The target is a MoaD/ThiS family protein from Eubacteriales: MALIRFLAPFNKITKVDSLQLDVKSIREMAGELVNIFGKEMDVILNKEGELSPGIVILVNRRNAHTLKGADTVLQEDSEVIIVPYIYGG

The starting binder is a nanobody, numbered sequentially rather than by an antibody scheme: QVQLQESGGGLVQAGGSLRLSCAASGTESSIFTMGWYRQAPGKERELVASIYIDGDIRYADSVKGRFTISRDNAKNTVYLQMNSLKPEDTAVYYCAVLRELTDRGSPYRFYWGQGTQVTVSS

A model of the two together, with the target as the first chain:
Amino acid sequence: MALIRFLAPFNKITKVDSLQLDVKSIREMAGELVNIFGKEMDVILNKEGELSPGIVILVNRRNAHTLKGADTVLQEDSEVIIVPYIYGG
Amino acid sequence: QVQLQESGGGLVQAGGSLRLSCAASGTESSIFTMGWYRQAPGKERELVASIYIDGDIRYADSVKGRFTISRDNAKNTVYLQMNSLKPEDTAVYYCAVLRELTDRGSPYRFYWGQGTQVTVSS
């Protein structure tokens, strides 16, 4: 199970700070989060199915944009952190 | 090892009502969120209604005003009262719960039921 952590404002949508999911990619994770929490989580992928430029996804502390984007593989012990691109800045 | 038992599905004429229930067993810790999801043939599973332990309730726009979710925390049971049913409400309805894995709030895990068929005839 991957561990998904939500920073503000995403933790206001989910009402939890972290969640374990059995997902094998960022694309699968994005679909499952919409399935679970509804259309307000439909911000991770753009309409072309690629990782939205307005969101930073860290997979084991590495930016998914520098990996395989939405097709980045998740392993059983992966830690995924979801944060808005301009949140820290 | 959360086990979910759905009941209350069936065949009903348009305009009718059904009440779904789902009891969660196999857990001693609090269930944070309970909810109902549905999947029609050829469609993706979608949220219908969810109710959080703090009392926050979320509905899909397509069911708002017609469906009412409630929970009985003592029985770990969630209910969905479905009124003014339409043929487009036909789907397999799934119960689901979000449960904390520790007594400290996080992390959480999501558990699905096996589903119950709701068929609304015109």

The site on the target includes helix residues such as I13, I36, F37 and K39, strand residues L3 and S18 to Q20, and loop residues M1, K15 and V16. Every structure and binding effect here is computed, and nothing has been measured. The starting nanobody is the initial running best.

## Design 1

Q: Does changing D to T at position 56 make the binder hold the target more tightly?

A: Seemingly not; its predicted grip loosens. In CDR2, binder D56 rests against target K15 and forms a salt bridge with it. With threonine, no reliable pose emerges, suggesting that the negative charge helps anchor the loop.

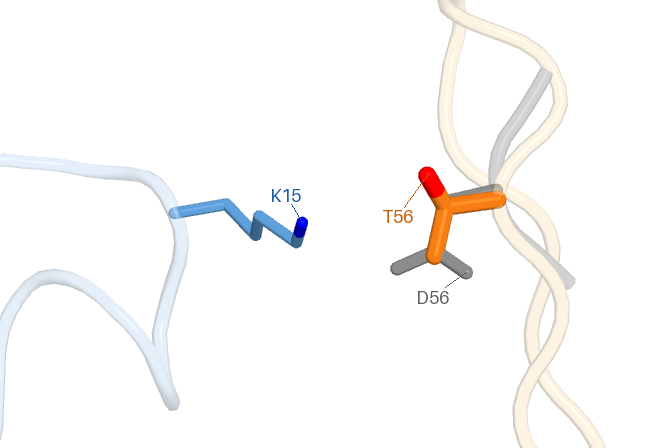
D to T at position 56 beside target K15, with the old side chain gray, the new one orange and target residues blue, as in all close-ups. Each close-up shows one of several predicted models, with close polar atoms joined by dashes; the text follows the consensus of the predictions, so the two can differ.

## Design 2

Q: Would Y to F at position 52, D to W at 54 and F to W at 110 together beat the running best?

A: Probably not; the design is predicted to fall short. Binder Y52 lies against target K15, D54 pairs with its charge, and F110 in CDR3 touches target I36. The variant has no dependable pose. Lost charge or added bulk could be responsible, but the substitutions cannot be judged separately.

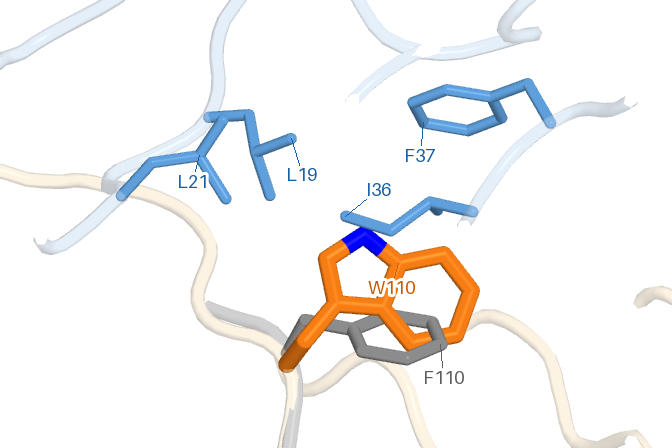
F to W at position 110, overlaid on the earlier pose, with target L19, L21, I36 and F37.

## Design 3

Q: Is R to P at position 109 affinity-enhancing, affinity-reducing or affinity-neutral?

A: Affinity-reducing, by prediction. Binder R109 in CDR3 leans on target M1 and hydrogen-bonds to target Q20. Proline lacks that reach and constrains the backbone, either of which might explain why the pose becomes uncertain.

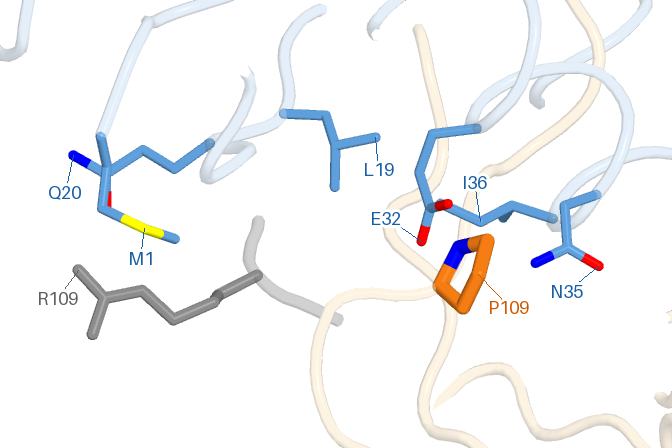
R to P at position 109, overlaid on the earlier pose, with nearby target residues including M1 and Q20.

## Design 4

Q: Does F to E at position 32 tighten the hold?

A: Seemingly yes; predicted binding improves, making this the running best. Both side chains at this CDR1 position touch target K15 and V16, while binder L101 loses its packing against target Q20. An acid may suit the lysine's surroundings, although no new salt bridge appears.

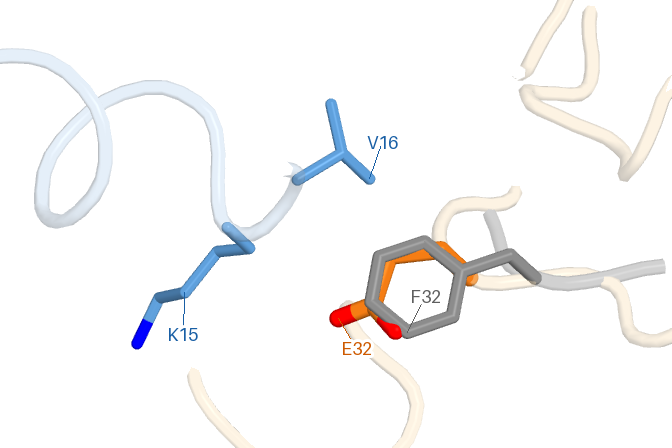
F to E at position 32, with target K15 and V16.

## Design 5

Q: If built, would a design with T to G at position 33 outdo the running best?

A: Most likely, yes; the predicted gain is large, and the substitution is kept. Neither residue at this CDR1 position touches the target steadily. Elsewhere, binder D54 now packs against target K15, and binder F110 against target F37. Glycine may act indirectly, letting neighboring loops settle.

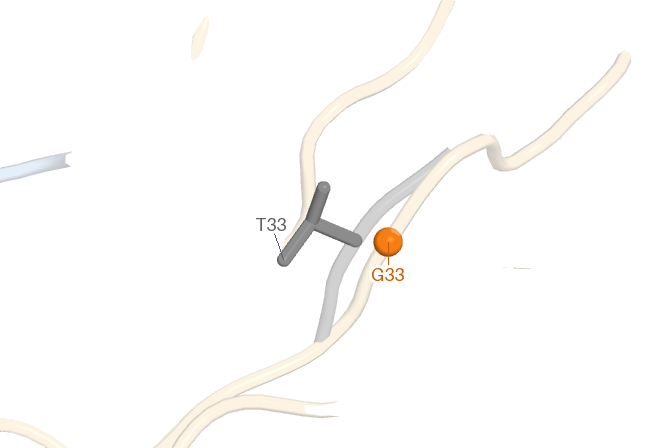
T to G at position 33, with no target residue close enough to draw.

## Design 6

Q: How would you categorise D to T at position 56, L to M at 98 and Y to H at 108, taken together?

A: Affinity-reducing, as modelled. Binder T56 still touches target K15, but a hydrogen bond replaces the salt bridge. In CDR3, M98 extends leucine's contact with target V16 to L19 and F37, and H108 preserves tyrosine's contacts. Binder E32 loses target K15, while binder R58 and F110 lose target F37. The missing charge is a suspect, given design 1, but is not isolated here.

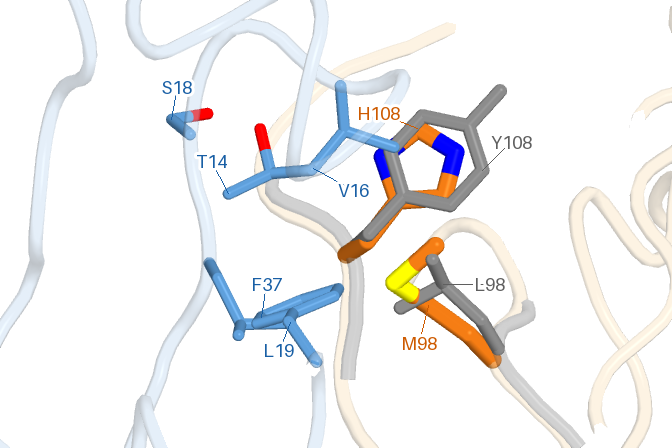
Y to H at position 108 and L to M at 98, with target T14, V16, S18, L19 and F37.

## Design 7

Q: Does P to I at position 107 give a firmer grip?

A: Seemingly yes; the modelled grip strengthens, and this becomes the running best. In CDR3, proline touches target L3, S18, L19 and Q20, whereas isoleucine keeps only L3 and Q20. The contacts alone do not explain the gain; a branched hydrophobic side chain may fit L3 better, or the backbone may relax.

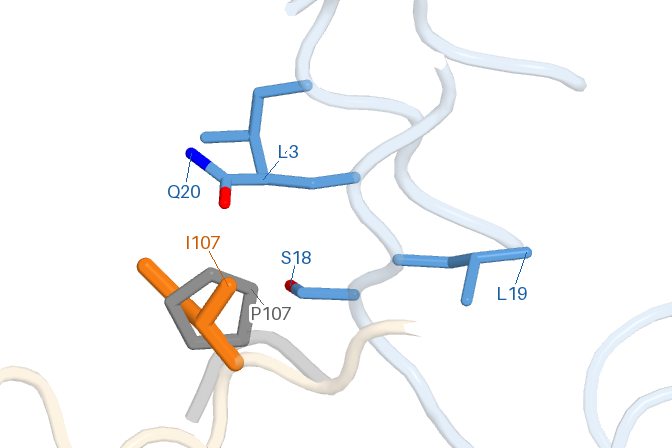
P to I at position 107, with target L3, S18, L19 and Q20.

## Design 8

Q: Would D to G at position 54 bind better than the running best?

A: Probably not; it is predicted to fall far short. Binder D54 offers target K15 both packing and a salt bridge, while glycine makes no steady contact. Binder F110 also loses target F37. The lysine appears to need this acidic partner even with D56 present.

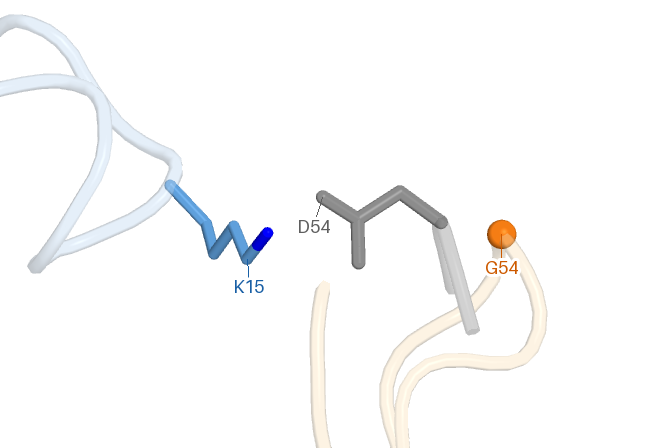
D to G at position 54, with target K15.

## Design 9

Q: Does D to N at position 56 enhance affinity, reduce it or leave it unchanged?

A: It sharply reduces predicted affinity. Asparagine is nearly the same shape as aspartate but cannot form the salt bridge to target K15, and no trustworthy pose remains. This close comparison points to charge as the important property.

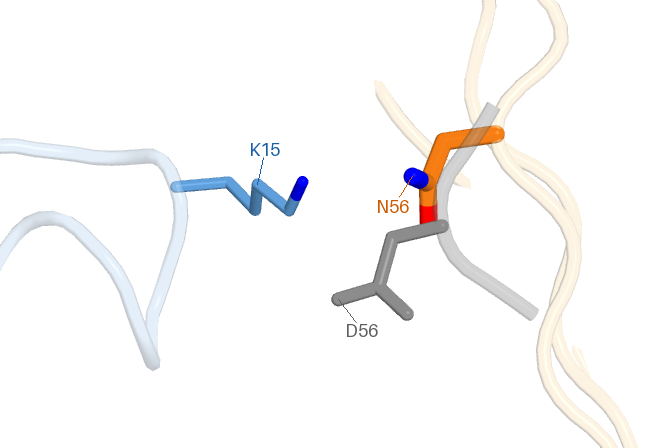
D to N at position 56, with target K15.

## Design 10

Q: Does the binder hold on more tightly with L to A at position 98?

A: Seemingly not; its predicted grip loosens greatly. Binder L98 sits against target V16, whereas alanine makes no lasting contact. This hydrophobic patch probably needs a side chain long enough to reach it.

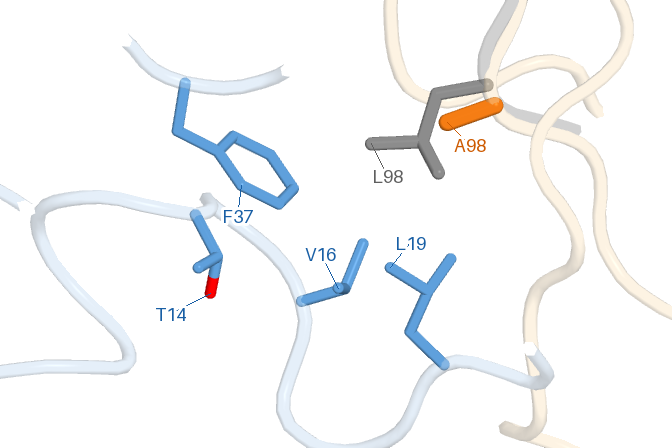
L to A at position 98, with target T14, V16, L19 and F37.

## Design 11

Q: Assuming it were built, would E to W at position 32 beat the running best?

A: Probably not; predicted binding is far weaker. Tryptophan touches target K15 and hydrogen-bonds to its backbone, but gives up glutamate's contact with V16. Binder R58 gains packing on K15 and loses its bond to target F37, while binder D54 and F110 lose packing on K15 and F37, respectively. With phenylalanine also trailing glutamate, this spot seems to prefer an acid to an aromatic ring.

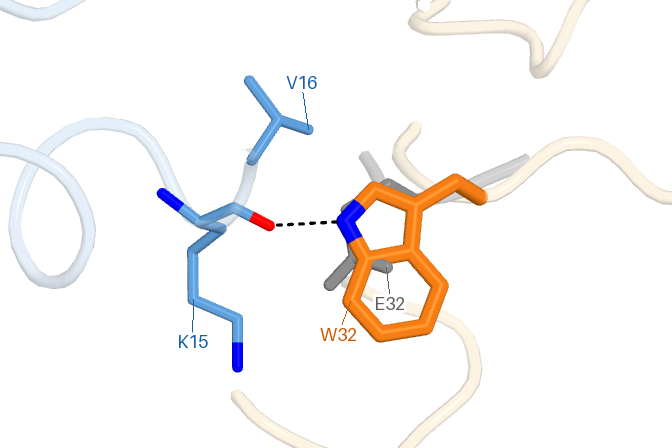
E to W at position 32, with target K15 and V16.

## Design 12

Q: Where does R to L at position 58 belong: affinity-enhancing, affinity-reducing or affinity-neutral?

A: Strongly affinity-reducing, in the prediction. Binder R58 in CDR2 hydrogen-bonds to the backbones of target I13 and F37. Leucine's side chain cannot, and the pose becomes unreliable. Those bonds apparently outweigh any repulsion between arginine and nearby target K15.

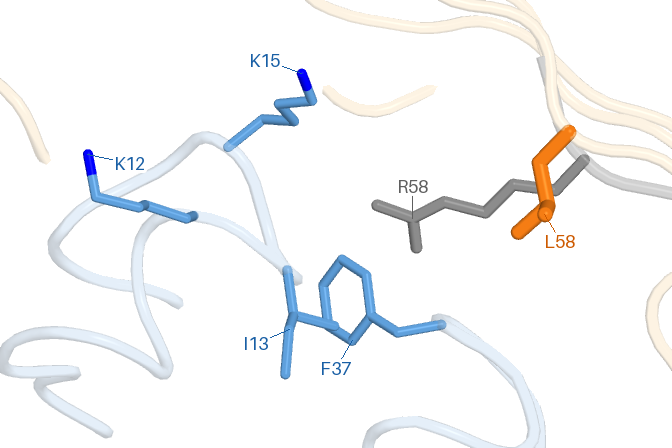
R to L at position 58, with target K12, I13, K15 and F37.

## Design 13

Q: Do L to E at position 101, Y to E at 108 and R to Y at 109 tighten the grip?

A: Seemingly not; the computed grip is much looser. Binder L101 only grazes target Q20, but Y108 covers V16 and pairs backbone to backbone with S18 and Q20, while R109 engages M1 and Q20. The variant cannot be placed with confidence. Charge beside hydrophobic V16 or the loss of arginine could each contribute.

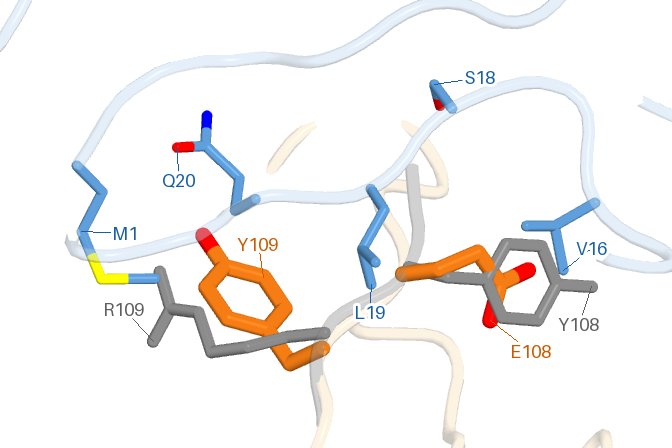
Y to E at position 108 and R to Y at 109, with target M1, V16, S18, L19 and Q20.

## Design 14

Q: Would M to R at position 34, L to I at 101 and F to V at 110 surpass the running best?

A: Most likely, yes; predicted binding improves, and all three are kept. Binder position 34 in CDR1 has no steady target contact before or after, and 101 still just brushes target Q20. Valine at 110 keeps target I36 but drops phenylalanine's contacts with L19 and F37. Binder K64 also comes near the like-charged target K39. These contacts do not account for the gain, and no single substitution can take the credit.

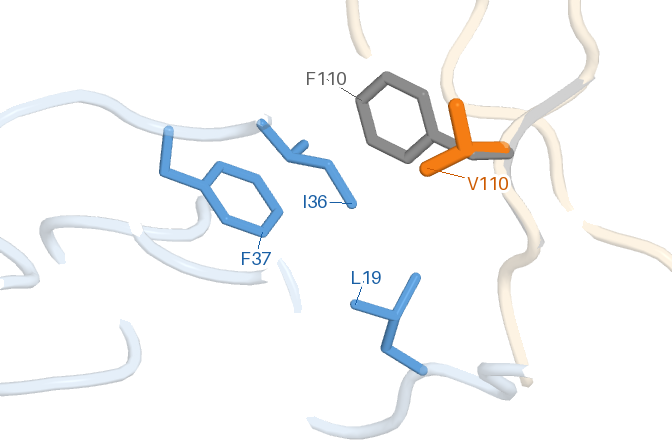
F to V at position 110, with target L19, I36 and F37.

## Design 15

Q: Which affinity category fits Y to D at position 52, D to E at 56 and R to A at 109?

A: Affinity-reducing, by a wide predicted margin. The originals at binder positions 52 and 56 hold target K15, and R109 reaches target M1 and Q20. The variant has no credible pose. Extra negative charge evidently does not guarantee better binding, though the loss of R109 clouds the comparison.

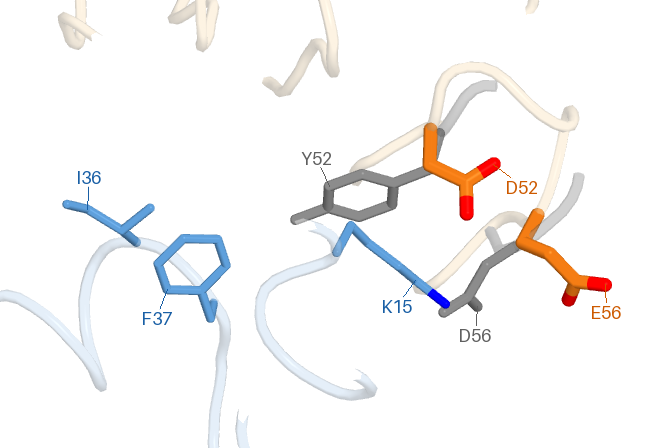
Y to D at position 52 and D to E at 56, overlaid on the earlier pose, with target K15, I36 and F37.

## Design 16

Q: Is the hold stronger with L to H at position 98, R to L at 109 and V to L at 110?

A: Seemingly not; it is predicted to weaken greatly. The original side chains touch target V16, M1 and I36, respectively, and the variant's placement is uncertain. Polar histidine may suit V16 poorly, and leucine cannot make arginine's hydrogen bond to target Q20, but their effects are entangled.

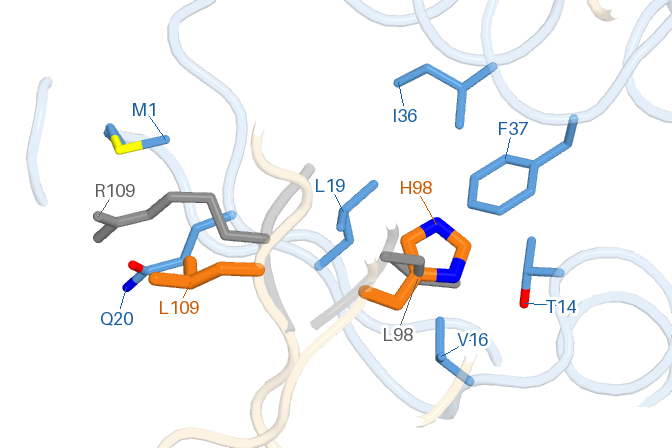
L to H at position 98 and R to L at 109, with nearby target residues including M1, V16 and Q20.

## Design 17

Q: If made, would Y to T at position 108 outperform the running best?

A: Probably not; it is expected to fall short. Threonine keeps the contact with target V16 and the backbone bonds to S18 and Q20, and adds L19. However, binder L98 shifts from target V16 to F37, and binder E32 loses target K15. Binder R109 gains packing on Q20, and binder K64 no longer sits near target K39. Tyrosine's ring may help keep its neighbors in position.

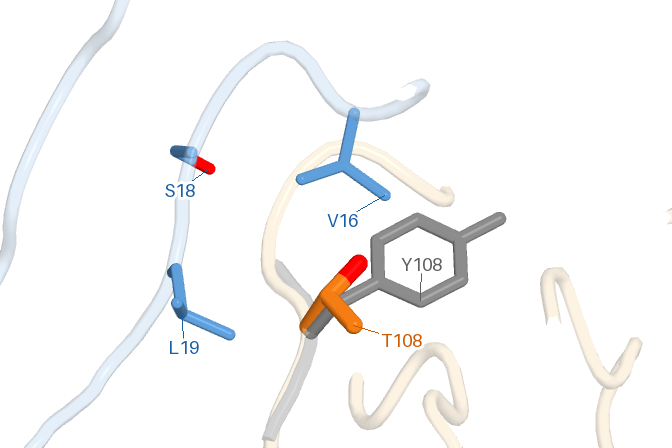
Y to T at position 108, with target V16, S18 and L19.

## What the target favors

The overall best is design 14, which has a confidently modelled interface and is predicted to bind far better than the start. It carries E32, G33, R34, I101, I107 and V110: QVQLQESGGGLVQAGGSLRLSCAASGTESSIEGRGWYRQAPGKERELVASIYIDGDIRYADSVKGRFTISRDNAKNTVYLQMNSLKPEDTAVYYCAVLREITDRGSIYRVYWGQGTQVTVSS

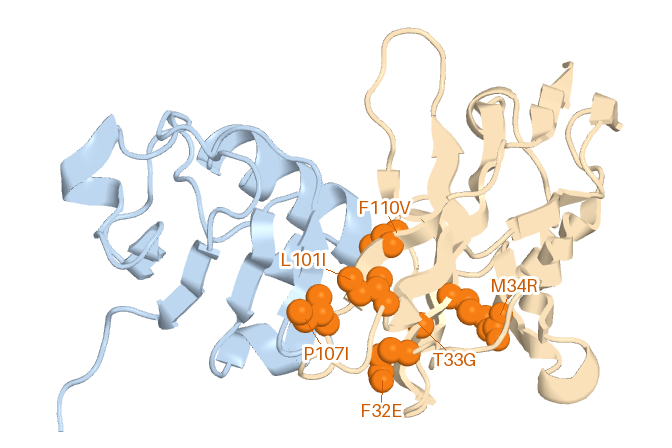
The final complex, with the target pale blue, the binder pale orange and side chains that differ from the start as orange spheres.

The predictions favor surrounding target K15 with binder D54 and D56, with E32 and Y52 packed alongside. They favor R58 for hydrogen bonds to the target backbone and a small, flexible G33 just outside the interface. Framework Y37 against target I36 and D61 paired with target K39 also persist, though neither is tested.

In CDR3, the predictions favor hydrophobic L98 and aromatic Y108 against target V16, I107 against L3, and R109 reaching M1 and Q20, while valine at 110 suffices against I36. They argue against removing the charge at binder positions 54 or 56, putting an aromatic ring at 32, shrinking 98 or 108, and placing leucine at 58 or proline at 109.